# A nanobody against acylphosphatase

Target acylphosphatase: MTHTLHLVIHGRVQGVGYRAWCADEAVSRGLSGFVRNRREGTVEAVISGPSEAVAAMLEACRSGPAHAHVERIEEALAEAPPAGTGFRVAATV

Starting nanobody: QVQLVESGGGLVQAGGSLRLSCAASGFALSSYSQAWYRQAPGKEREWVAAIIRYSGSEKYADSVKGRFTISRDNAKNTVYLQMNSLKPEDTAVYYCYVTGYDNYWGQGTQVTVSA

Here is the predicted structure of the unmutated complex.
Amino acid sequence: MTHTLHLVIHGRVQGVGYRAWCADEAVSRGLSGFVRNRREGTVEAVISGPSEAVAAMLEACRSGPAHAHVERIEEALAEAPPAGTGFRVAATV
Amino acid sequence: QVQLVESGGGLVQAGGSLRLSCAASGFALSSYSQAWYRQAPGKEREWVAAIIRYSGSEKYADSVKGRFTISRDNAKNTVYLQMNSLKPEDTAVYYCYVTGYDNYWGQGTQVTVSA
């Protein structure tokens, strides 16, 4: 029942605490994966776990933290689950 | 150096209790969210509980709800897992984990629950 999504999050989403918020939300839902800034101004995330928890996490990502303004999220099924467990903030790429 | 050190594991009979500790050094736990994971032999590492840095909200896996309590003592820079009504299926290595602005794992502490 593991579901893995790859997300690219557009809007005013960098410099607003999005990555830290994302890691908090993901770990509170027992999800694995990572979040990172991308140099083009987006936030990229891979979220993996039970399908209901992944769906709820995606909905939370549409709002983000209080100072974020999410314009759209590109969603795709990921081909492979993330390596390892836990949810980490990864280096900007 | 950043370090997480778990302690408090051991052998206990079913129905018993243990309290795990995870002492942090090199950073303040209040700046991170914490979680406990566990790994039984031959199984993948499993999320058990989390405590969220800003709200102090506690979350639990269904398998441990009502039996386990996560807590944090910021003055001691330590996170705890109080485990009550232990069952043989709780047998595992328990790992402390932090995430937020960065992420770190502890080395684990063994919990063994005999029937």

The target site joins a helix carrying A20, A23, D24, E25, V27 and S28 to a loop and strand running from T85 to V89. Numbering is sequential along each chain and follows no antibody scheme. All structures and changes in binding here come from prediction, with nothing measured. Each round mutates the binder, starting from the best design so far.

## The CDRs across the helix and strand

Round 1. Once A50V and Y101D are introduced, the predicted interaction weakens sharply. Beforehand, A50 in CDR2 grazes target V27 and S28, and Y101 in CDR3 rests on target A20. The variant has no reliable bound arrangement, so contacts cannot show which mutation is responsible.

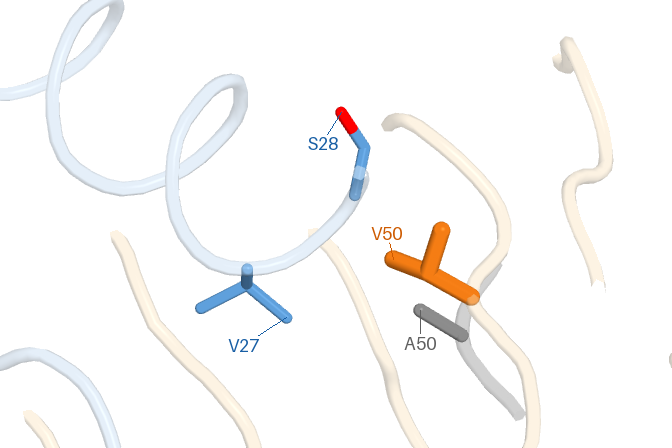
A50V beside target V27 and S28, with the old side chain gray, the new one orange and target residues blue. Throughout, dashed lines are the polar contacts of just the one model drawn; the text follows the consensus of the predictions, so the two can differ.

Round 2. If T99L, G100S and Y101E are engineered into CDR3, the target is expected to find the binder a far looser partner. The original T99 contacts target A23 and V27 and hydrogen-bonds to the target F87 backbone. Leucine lacks threonine's hydroxyl, but the variant cannot be placed reliably, leaving the cause open.

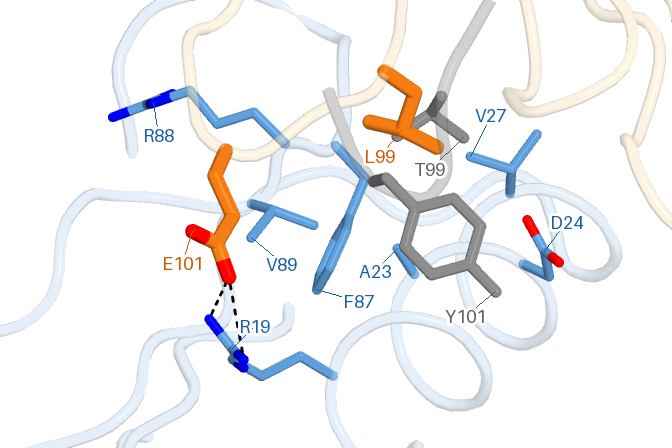
T99L and Y101E with target R19, A23, V27 and F87 to V89.

Round 3. Applied together, S33T in CDR1 and K59T in CDR2 are predicted to benefit binding. T33 keeps serine's hydrogen bond to target D24 and adds packing against target D24 and V27. T59 still lies against target S28 and now bonds to its backbone. Binder A50 settles onto target V27, while R53 loses its bond to the target A20 backbone. Threonine's mix of hydroxyl and methyl plausibly suits this partly polar helix, though neither mutation is isolated. Both carry forward.

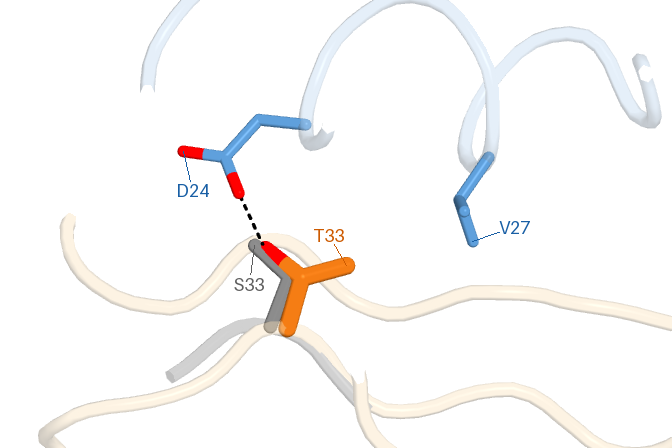
S33T beside target D24 and V27.

Round 4. The binder bearing N103K in CDR3 is predicted to stick far worse than the best design so far. Lysine retains contact with target R88, reaches target G86 and bonds to the target T85 backbone. Binder G100 also gains a backbone bond, but Y37 and Y101 lose their packing on target G86 and A20, respectively. A positive charge beside the target's arginine may outweigh the gains. N103 stays.

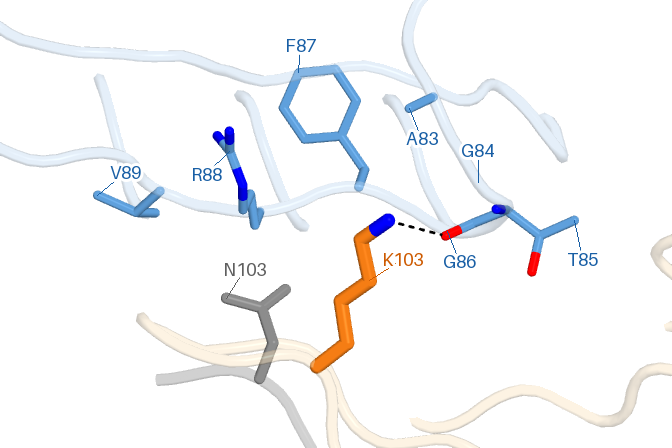
N103K along target residues A83 to V89.

Round 5. I52Q in CDR2 likely makes a tighter binder, by prediction. Isoleucine only leans on target D24 and S28, whereas glutamine hydrogen-bonds to target E25 and S28 and still packs against the latter. An amide appears to match this polar patch well enough to offset lost framework contacts with target T85 and G86. Q52 carries forward.

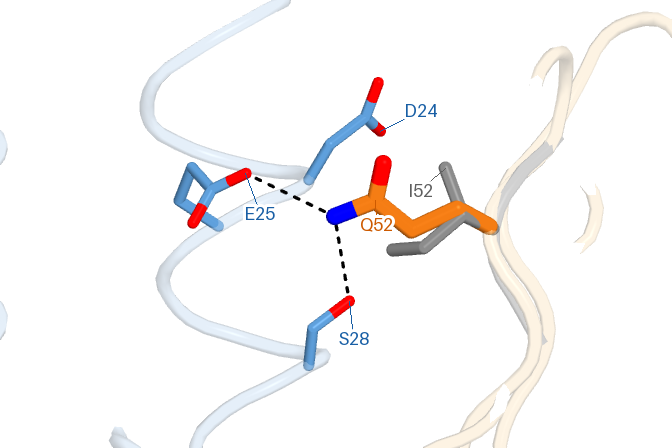
I52Q beside target D24, E25 and S28.

Round 6. Once R53K, T59Y and Y101K are introduced, the modelled interaction weakens. K53 preserves the salt bridge to target D24. Y59 touches target S28 without threonine's backbone bond, and K101 only brushes target V89, where the tyrosine now packs. Either loss could matter, despite new framework contacts with target A83 and G84. The set is dropped.

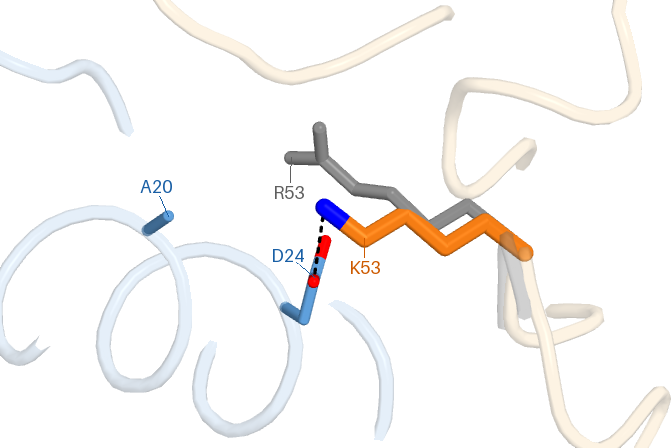
R53K beside target A20 and D24.

## CDR3 and the interface rim

Round 7. If T99K, Y101T and N103L are built in, the target is predicted to find a much looser partner. K99 retains target A23 but loses target V27 and the F87 backbone bond. Binder positions 101 and 103 let go of target V89 and R88, respectively. CDR3 seems to lose much of its hold on the strand, and none of these mutations is kept.

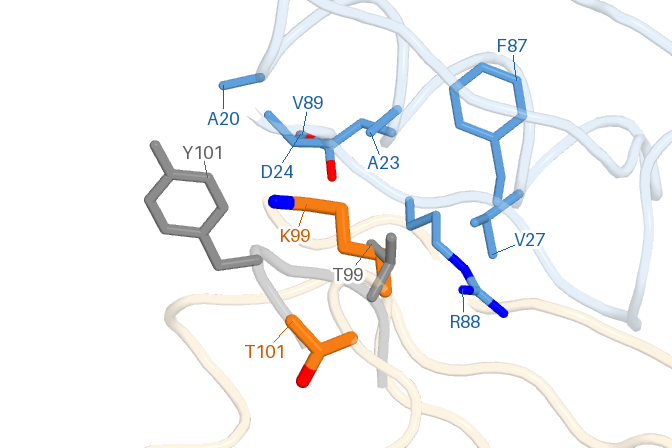
T99K and Y101T with target A20, A23, V27 and F87 to V89.

Round 8. Applied to this binder, L29V in CDR1, S57L in CDR2 and Y101E are predicted to be beneficial. Positions 29 and 57 make no lasting target contact before or after, and E101 trades packing on target V89 for a light touch on R88 and V89. Binder Y37 gains target T85, and N103 shifts its packing from target R88 to G86. Glutamate may complement the nearby arginine, but the contacts do not clearly explain the gain. All three carry forward.

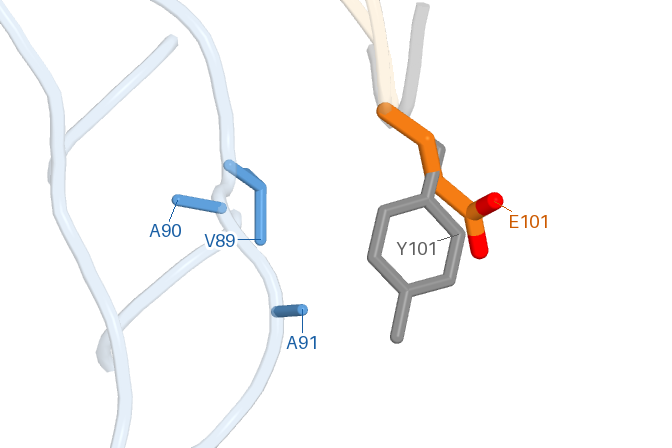
Y101E beside target V89, A90 and A91.

## Around target S28 and F87

Round 9. The binder bearing T59N is computed to stick much worse than the best design so far. Asparagine keeps the bond to the target S28 backbone but no longer packs against that residue, and neither does binder W47. The backbone bond between binder G100 and target V89 also disappears. The hydrogen bond at 59 thus seems insufficient without threonine's compact, branched shape.

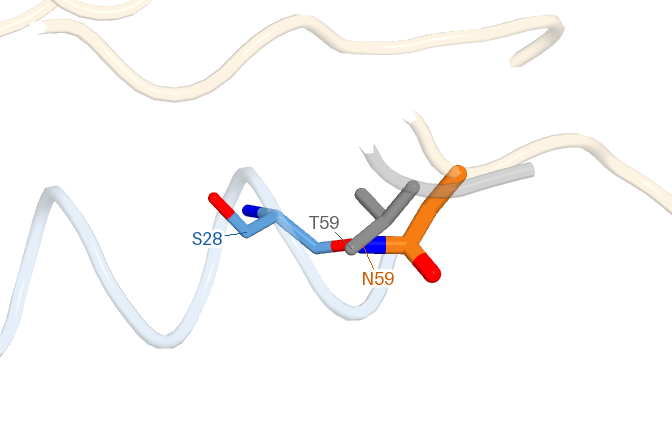
T59N beside target S28.

Round 10. T99L with G100S is expected to make a looser binder. Leucine spreads over target A23, D24 and V27 but gives up the bond to the target F87 backbone, while S100 loses glycine's backbone pairing with target V89. Extra helix contact apparently does not repay the lost strand bonds.

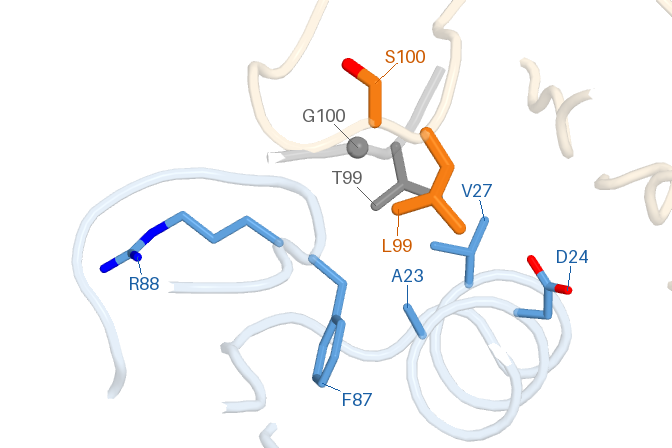
T99L and G100S with target A23, D24, V27, F87 and R88.

Round 11. Once Q52I, R53Y and D102P are introduced, the predicted interaction weakens greatly. I52 cannot hydrogen-bond to target E25 and S28, Y53 touches target D24 without a salt bridge, and P102 loses a faint contact with target R88. New links from binder Y54 to target E25 and from E101 to target R19 do not appear to compensate.

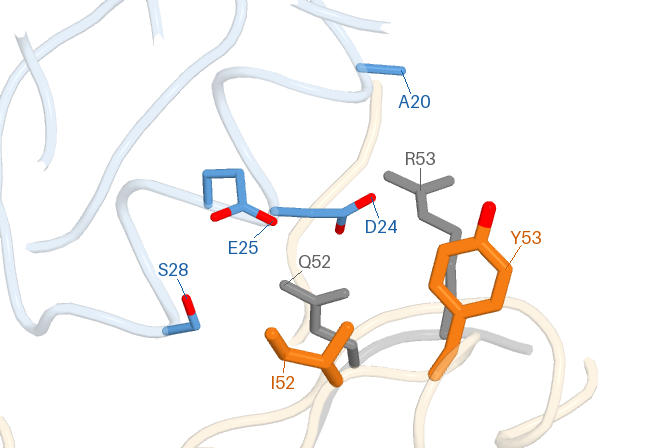
Q52I and R53Y with target A20, D24, E25 and S28.

Round 12. If A28T, T59K and T99L are engineered in, the target is expected to find a far looser partner. Binder position 28, in CDR1, stays off the interface. K59 loses the bond to the target S28 backbone and brings positive charge near target R29. L99 packs against target V27 and F87 without the backbone bond. Repulsion and missing hydrogen bonds may both contribute.

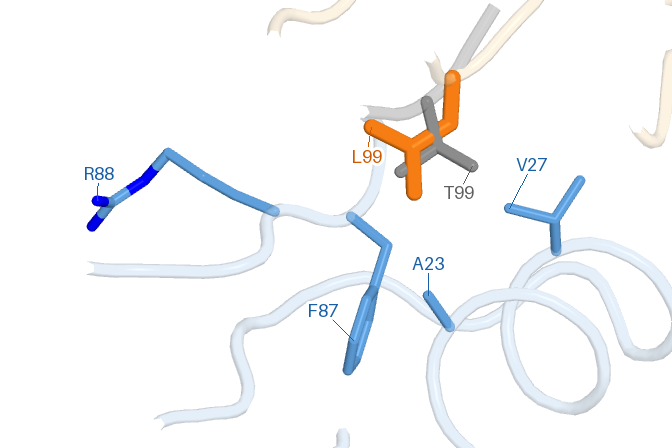
T99L with target A23, V27, F87 and R88.

## The helix face from D24 to S28

Round 13. Applied alone, Q52I is predicted to be strongly detrimental. The restored isoleucine rests on target S28, but the hydrogen bonds to target E25 and S28 vanish, and binder Y97 loses target V27. This agrees with round 5 and suggests that the same mutation could explain much of round 11.

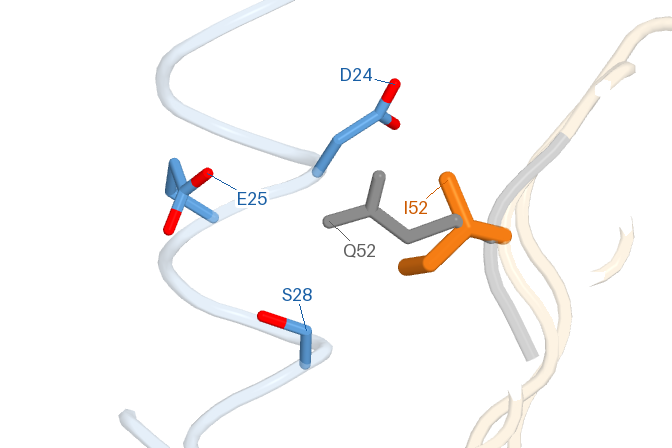
Q52I beside target D24, E25 and S28.

Round 14. The binder bearing T33Y, A50D and Q52H is predicted to stick far worse than the best design so far, and no dependable complex emerges. T33 and A50 are small residues lying against target V27. A bulky ring or a carboxylate may fit poorly there, and histidine may not reproduce glutamine's bonds, but these effects cannot be separated.

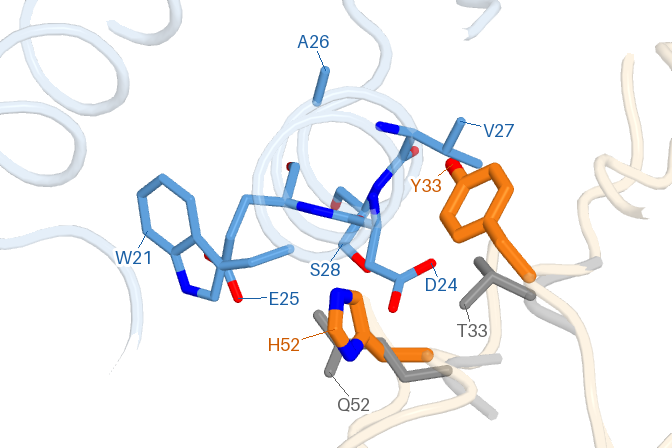
Q52H and T33Y laid onto the earlier design's pose, with target W21 and D24 to S28.

Round 15. A50W with Y97A likely makes a much looser binder, and the prediction yields no trustworthy placement. Tryptophan may crowd the helix where alanine fits. In CDR3, Y97A removes a ring that covers target V27 and G86, at a position that also bonds to the target F87 backbone.

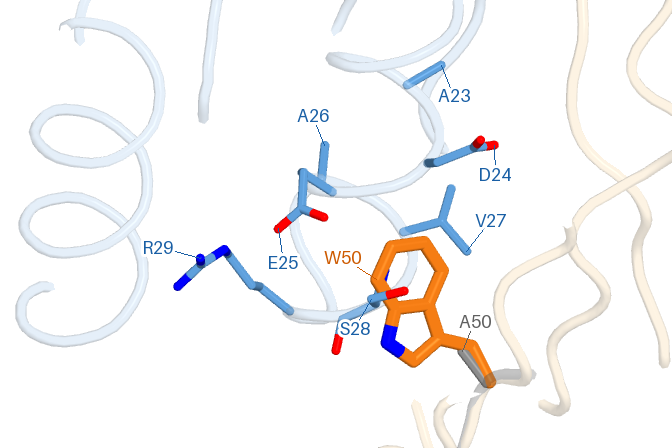
A50W laid onto the earlier design's pose, with target A23 to R29.

Round 16. Once T33D, Q52T and T99Y are introduced, the computed interaction weakens sharply, leaving no credible bound structure. Aspartate at 33 could repel target D24, threonine at 52 may fall short of target E25, and tyrosine at 99 may be awkward between target V27 and F87. Each is only an inference from the earlier contacts.

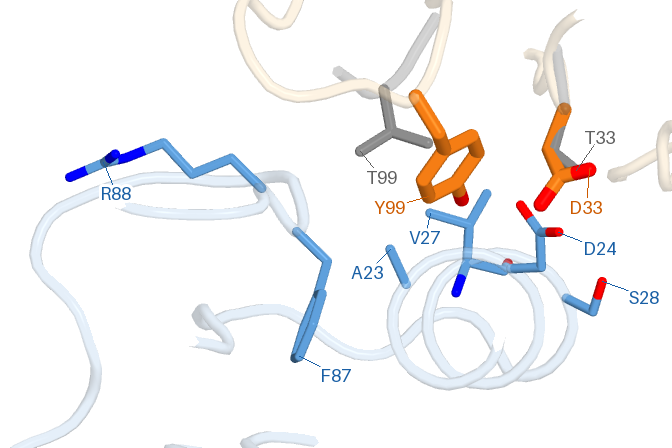
T99Y and T33D laid onto the earlier design's pose, with target A23, D24, V27 and F87.

Round 17. If Q52K is engineered in, the target is predicted to find a looser partner. Lysine forms a salt bridge with target E25 but drops the bond to target S28, and binder N103 loses a bond to the target F87 backbone. Bridging the two helix residues with an amide seems worth more than pairing charges with one.

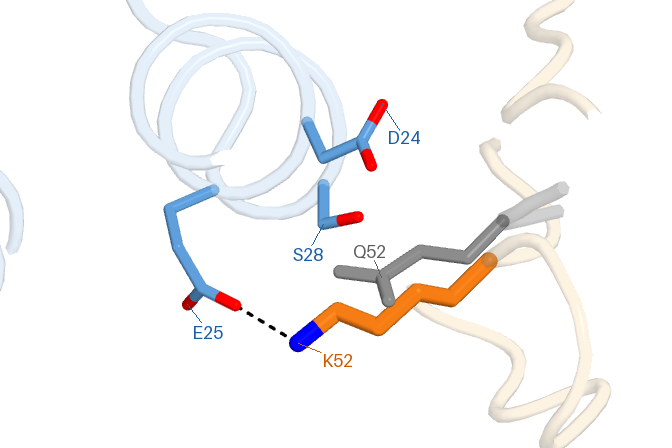
Q52K beside target D24, E25 and S28.

## CDR3 along the strand

Round 18. Applied to this binder, D102E is predicted to be about neutral. Either acid only skims target R88, so the added length seems to change little. D102 stays.

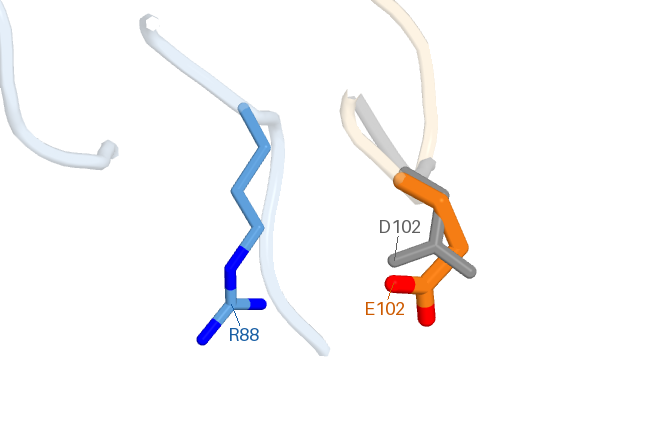
D102E beside target R88.

Round 19. The binder bearing T99W, D102E and N103M is expected to stick worse than the best design so far. W99 reaches target A20, A23 and V89 and bonds to target D24, but leaves target V27 and the F87 backbone. M103 lies along target G86 to R88 without asparagine's bonds to the target T85 and F87 backbone. E102 makes no lasting contact, and G100 unpairs from target V89. Broader packing again seems a poor trade for backbone hydrogen bonds.

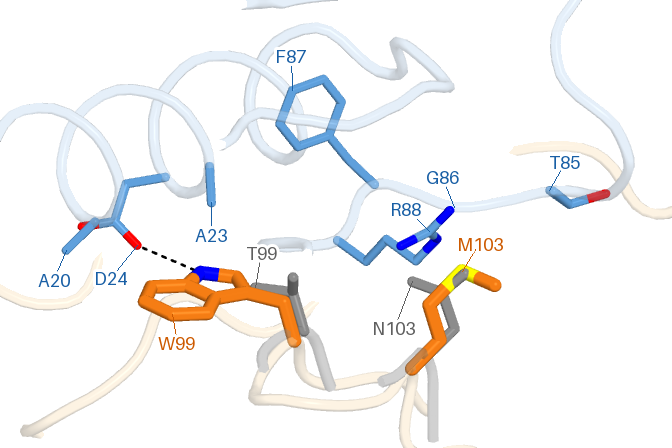
T99W and N103M with target A20, A23, D24 and T85 to R88.

## The whole interface

The best design overall comes from round 8 and carries L29V, S33T, I52Q, S57L, K59T and Y101E. It is predicted to bind far better than the starting nanobody, with a confidently modelled interface.

Final sequence: QVQLVESGGGLVQAGGSLRLSCAASGFAVSSYTQAWYRQAPGKEREWVAAIQRYSGLETYADSVKGRFTISRDNAKNTVYLQMNSLKPEDTAVYYCYVTGEDNYWGQGTQVTVSA

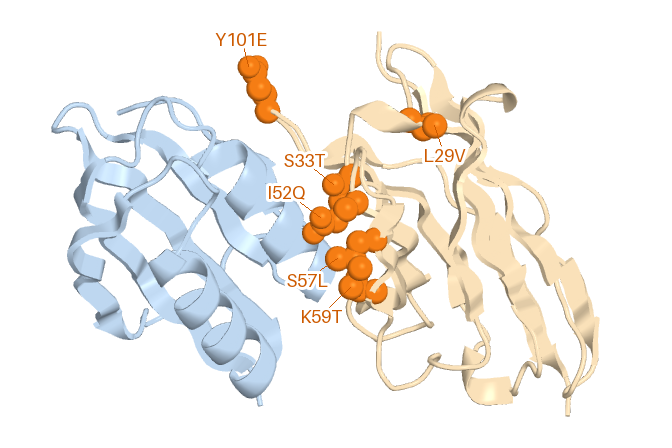
The final complex, with the target pale blue, the binder pale orange and side chains that differ from the start as orange spheres.

On the target helix, the predictions favor side chains that combine close fit with hydrogen bonding. The clearest cases are binder Q52, bridging target E25 and S28, and T59, which both packs against and bonds to target S28. Binder T33 and positively charged R53 engage target D24, while small A50 and aromatic W47 and Y97 surround target V27, although none of these is tested alone.

Along the target loop and strand, the predictions favor hydrogen bonds to the backbone from binder Y97, T99, G100 and N103, with framework Y37 and W105 resting on target T85. At the rim, binder position 101 accommodates glutamate and 102 accepts either acid.

The predictions disfavor isoleucine or lysine at binder position 52, asparagine at 59 and lysine at 103. Less directly, combined mutations argue against bulk or negative charge at 33 and 50, and against larger residues at 99 that give up the strand bond.